The starting design is a 91-residue minibinder that lays its β-sheet across strands and adjoining loops of the target, a type VI secretion system protein from Sphingomonas sp. R-74633. All structures and binding effects described here are computed, and none has been measured.

Target: MSRLGRGVAALSLLLLASLPLAGCKTPKILCFKSSGLGTLAFNSTDASNGGRAVTIDLVFITEKPVFQAISKMKARDYFTNHEQLERDFPKGYRFTQWQVQPGQYLEATAAHAPCNLIGAYIFVNYRGEGEFRQRLGKEKRGTLVLGEKDFKWIPEKG

Starting binder: MKLLDFEVLARLIEPDVIFARFRIEYEGKKVTVHVLFKIIDGEPVITKVHARGGYKIDNDAILEILQEKVKANLSEILENGELEIKLKEVN

Binder F19 rests on target T143, V145 and I154, a patch also reached by the binder's first strand. Binder H34 and H50 meet target Y105, and charged side chains add polar contacts. Each step mutates the parent sequence, the best design up to that point.

Step 1 is E14K, in strand 1. Binder E14 forms a salt bridge with target K149 and a backbone hydrogen bond with the like-charged E148. The variant greatly underperforms in silico and is dropped. It has no reliable pose, though repulsion between lysine and target K149 is a plausible cause.

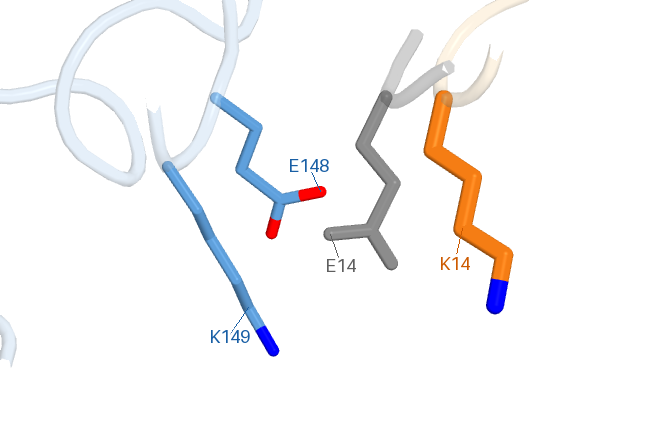
E14K near target E148 and K149, with the old side chain gray, the new one orange and target residues blue. Each close-up shows one of several predicted models, with close polar atoms joined by dashes; the text follows the consensus of the predictions, so the two can differ.

Step 2, F19W+K48Y, enlarges the strand 2 ring lying on target T143, V145 and I154, and replaces a strand 4 lysine that hydrogen-bonds to the backbone of target S44 and G103. The pair is computed to be strongly unfavorable and is discarded. The binder's placement becomes uncertain; crowding or lost hydrogen bonds could be responsible, but neither mutation can be singled out.

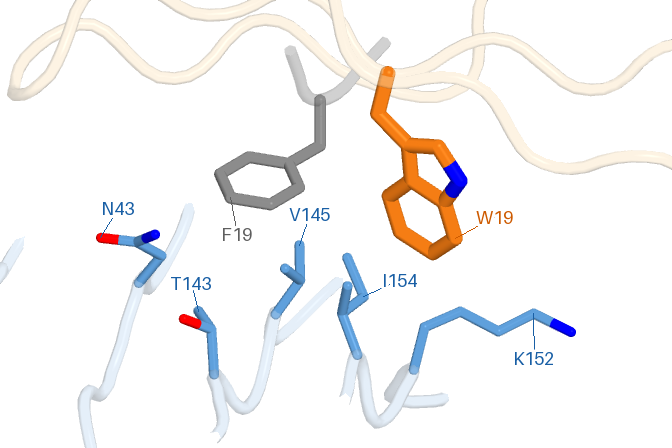
F19W among target N43, T143, V145, K152 and I154.

In step 3, F19M alone replaces the ring on that patch with a flexible chain. This is a poorer predicted binder, so the parent sequence stands. No dependable pose emerges, suggesting that hydrophobicity alone cannot replace the ring.

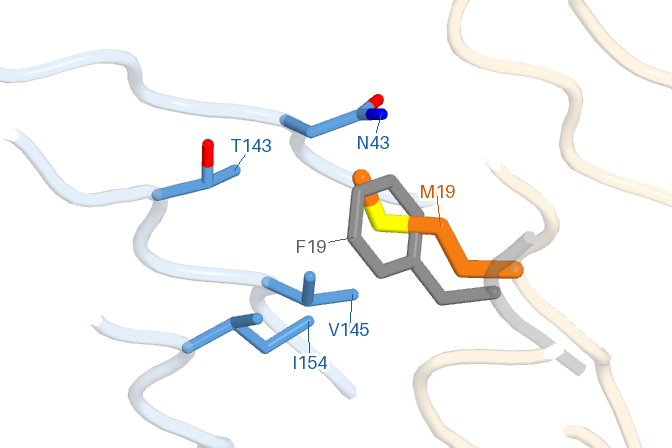
F19M beside target T143, V145 and I154.

Step 4, E82I, changes a strand 5 glutamate that only grazes target K152. Predicted binding is essentially unchanged, and the mutation is not kept. Isoleucine makes no lasting target contact. Binder R21 also loses its salt bridge to target E156, which may therefore be dispensable.

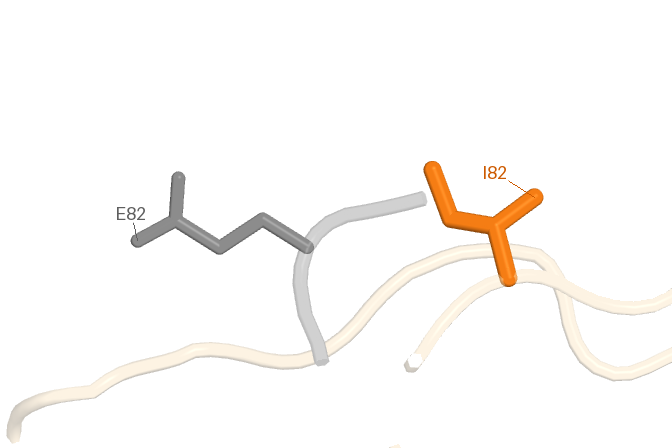
E82I, with the old binder overlaid on the new pose and no target residue close enough to draw.

Step 5, F19E+H34D, introduces acids in place of the phenyl ring on target T143, V145 and I154 and a strand 3 histidine that touches target T143 and hydrogen-bonds to Y105. Together they are expected to reduce affinity sharply, and both are dropped. The complex cannot be modelled with confidence. Burying charge against uncharged side chains is probably costly, although each mutation's share is unknown.

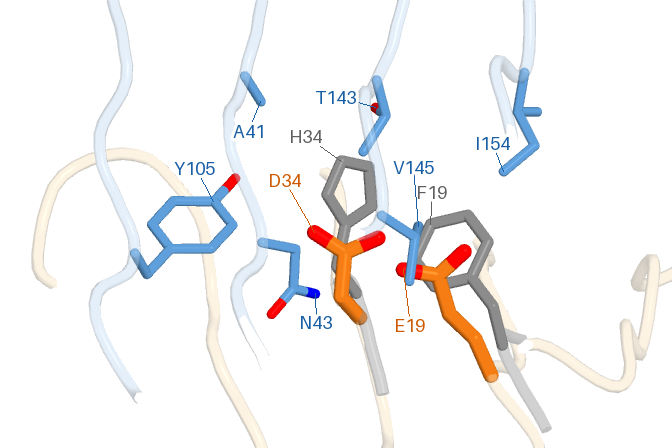
F19E+H34D overlaid on the earlier pose, near target Y105, T143, V145 and I154.

Step 6, F19L, swaps the ring over target V145 and its neighbors for a branched aliphatic group. It underperforms in silico, and F19 stays. The pose is unresolved, but leucine, like methionine, may lack the flat surface that fits here.

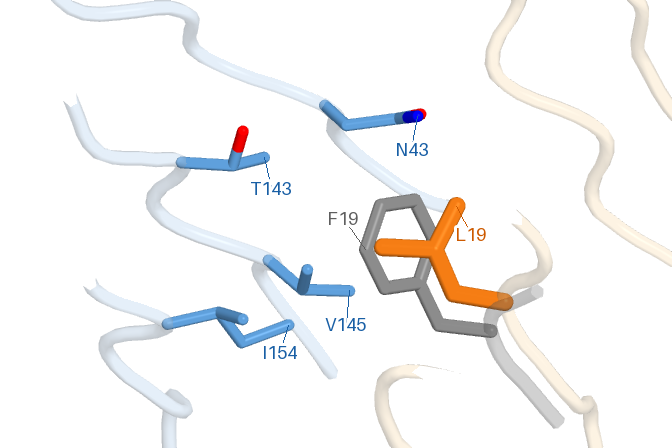
F19L facing target T143, V145 and I154.

Step 7, E82R, reverses the charge of the residue that brushes target K152. The change is computed to be neutral and is set aside. Arginine finds no stable partner on the target, consistent with a peripheral position.

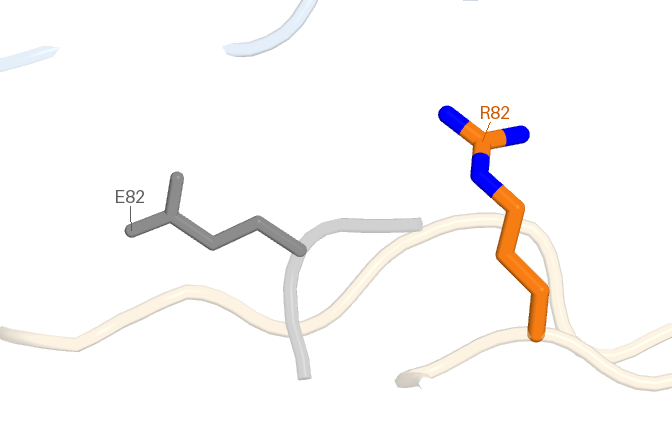
E82R, with the old binder superimposed on the new pose and no target residue in drawing range.

In step 8, E82V replaces the same marginal contact with a small β-branched residue. The variant performs about as well as the parent sequence in silico, and E82 remains. Valine does not engage the target either, so this position appears tolerant in this background.

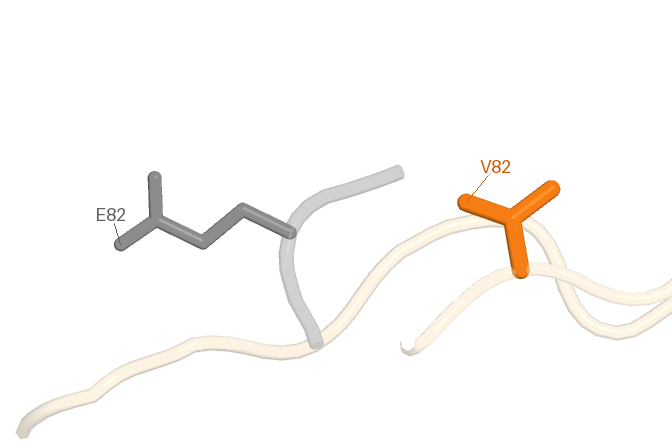
E82V, with the old binder laid over the new pose and no target residue near enough to show.

Step 9 is K48E, at the lysine that bonds to the backbone of target S44 and G103. It is expected to reduce affinity and is not retained. There is no trustworthy pose to inspect, but glutamate cannot donate hydrogen bonds to backbone carbonyls as lysine can, which may explain the loss.

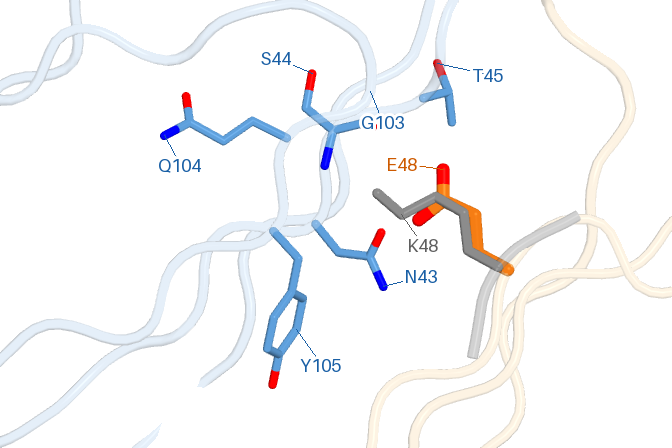
K48E near target S44, T45, G103 and Y105.

Step 10 combines L9I+R52E. Binder L9, in strand 1, touches target I154, while the binder's loop residue R52 forms salt bridges with target E107 and E156 but lies near the positive R141. The pair outperforms the parent sequence in silico and is carried forward. Binder E52 now pairs with target R141 and still touches E107, though it sits near the acidic E156. Binder I9 has no persistent target contact, and H34 loses its hydrogen bond to target Y105. Turning repulsion from R141 into attraction is a plausible benefit, but neither mutation is tested alone.

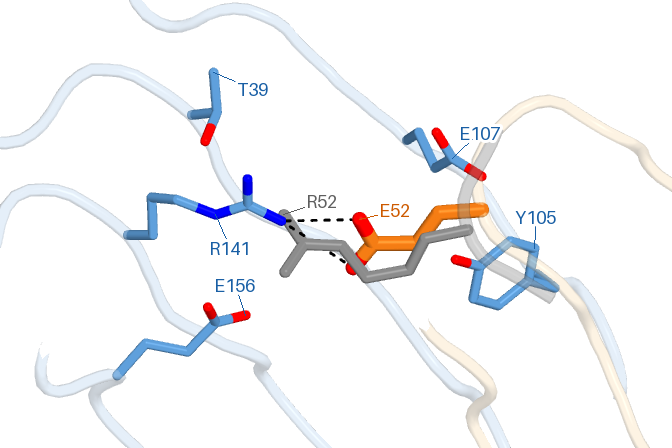
R52E among target Y105, E107, R141 and E156.

Step 11, I18L, alters a strand 2 residue with no regular target contact. The result is a better predicted binder and becomes the parent sequence. L18 also stays clear of the target, but strand 1 contacts shift: binder R11 now lies against target I154 and the like-charged K152, while binder A10 leaves I154 and binder L12 leaves V145 and K152. The effect is probably indirect, perhaps through packing within the binder.

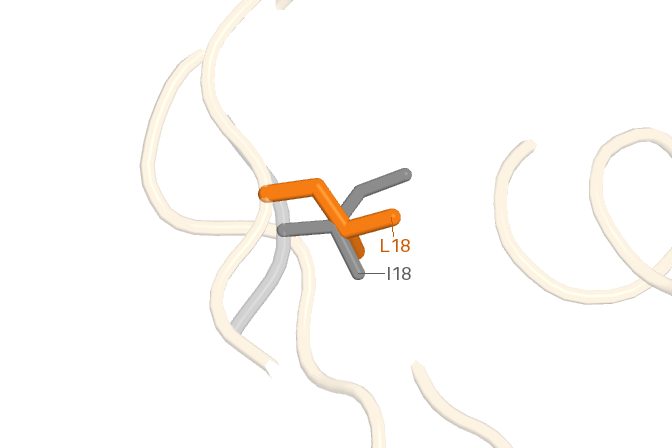
I18L, with no target residue close enough to draw.

Step 12, E14D, shortens an acid that by now rests against target G147 and E148 and hydrogen-bonds to the E148 backbone. The mutation is computed to be favorable and is adopted. Aspartate makes the same contacts, so these do not explain the gain; a shorter acid may simply fit this loop more easily.

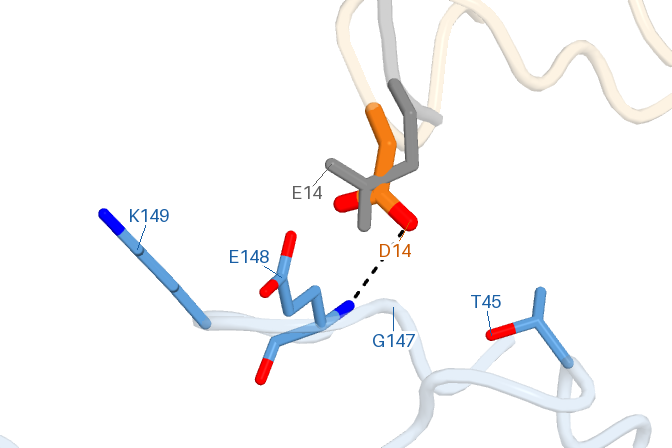
E14D beside target T45, G147, E148 and K149.

Step 13 applies F19M to the updated parent sequence, where the ring still covers target T143, V145 and I154. This variant is a much poorer predicted binder, and F19 is retained. Methionine reaches V145 and I154 but not T143, and probably fills the patch less well than a rigid ring.

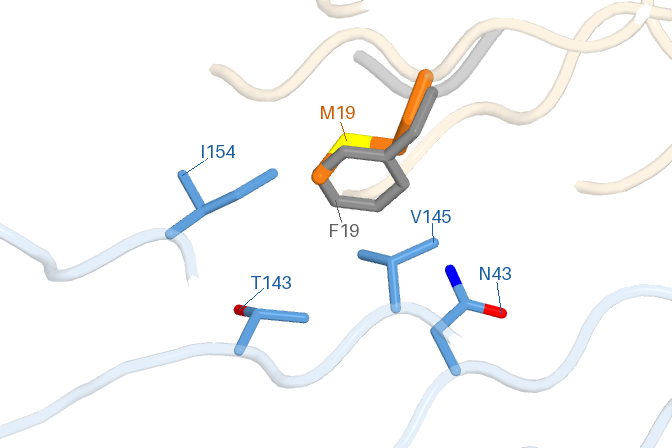
F19M with target N43, T143, V145 and I154.

Step 14 is R11H, at the strand 1 arginine lying against target K152 and I154. It is expected to enhance affinity and joins the parent sequence. Histidine keeps both contacts and adds a hydrogen bond to K152, which also gains a salt bridge from binder E82. Removing a positive charge beside that lysine likely helps. Binder F19 loses touch with target T143, so that contact alone seems not to explain the ring's value.

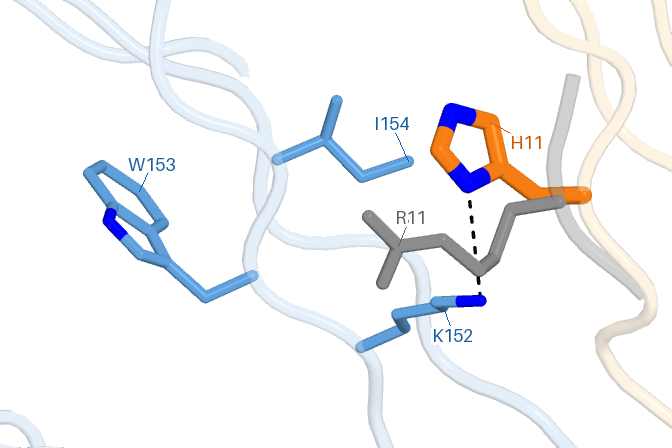
R11H alongside target K152, W153 and I154.

Step 15, D14S, removes the acid that sits against target G147 and E148 and bonds to the E148 backbone. It underperforms in silico by a wide margin and is rejected. Serine makes no sustained target contact. Binder H11 loses its hydrogen bond to target K152, binder R21 its contact with I154, and binder E52 its bridge to R141. New contacts, including a salt bridge from binder E84 to target K157, apparently do not compensate, suggesting that D14 helps position the whole sheet.

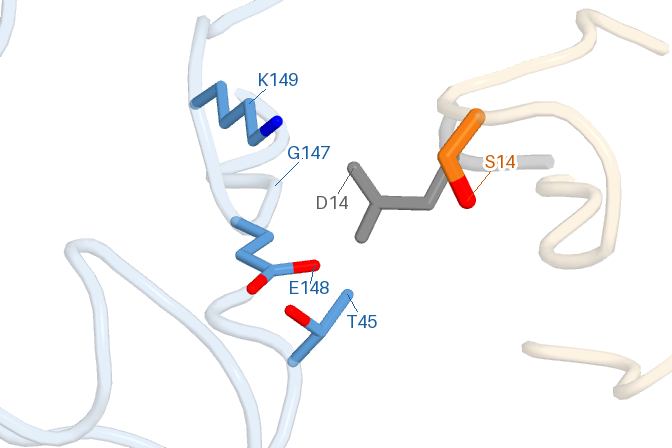
D14S near target T45, G147, E148 and K149.

The best design comes from step 14 and carries L9I+R11H+E14D+I18L+R52E. It is a far better predicted binder than the starting design, with a confidently modelled interface.

Final binder: MKLLDFEVIAHLIDPDVLFARFRIEYEGKKVTVHVLFKIIDGEPVITKVHAEGGYKIDNDAILEILQEKVKANLSEILENGELEIKLKEVN

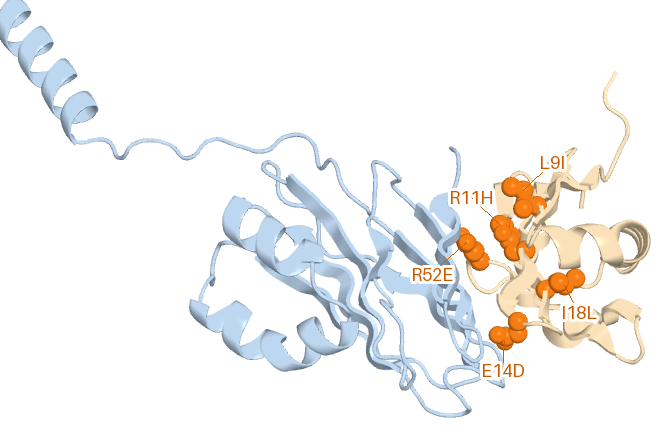
The final complex, with the target pale blue, the binder pale orange and side chains that differ from the start as orange spheres.

Against this target, the predictions favor phenylalanine at binder position 19, over target V145 and I154, and an acid at 14, preferably aspartate, against the target's G147–E148 loop. They favor lysine at binder position 48, which in the final design reaches target D46 and the G103 backbone, and histidine over arginine at 11, beside target K152. Leucine at binder position 18 appears to help indirectly. Glutamate at 52, facing target R141, is supported only in combination with L9I. Binder H34 and H50 remain against target Y105, though neither is tested alone.

The predictions argue against methionine or leucine at binder position 19, lysine or serine at 14, glutamate at 48, and the pairs F19W+K48Y and F19E+H34D. Substitutions at binder position 82 offer no computed gain in the starting design, but they are untested once E82 pairs with target K152.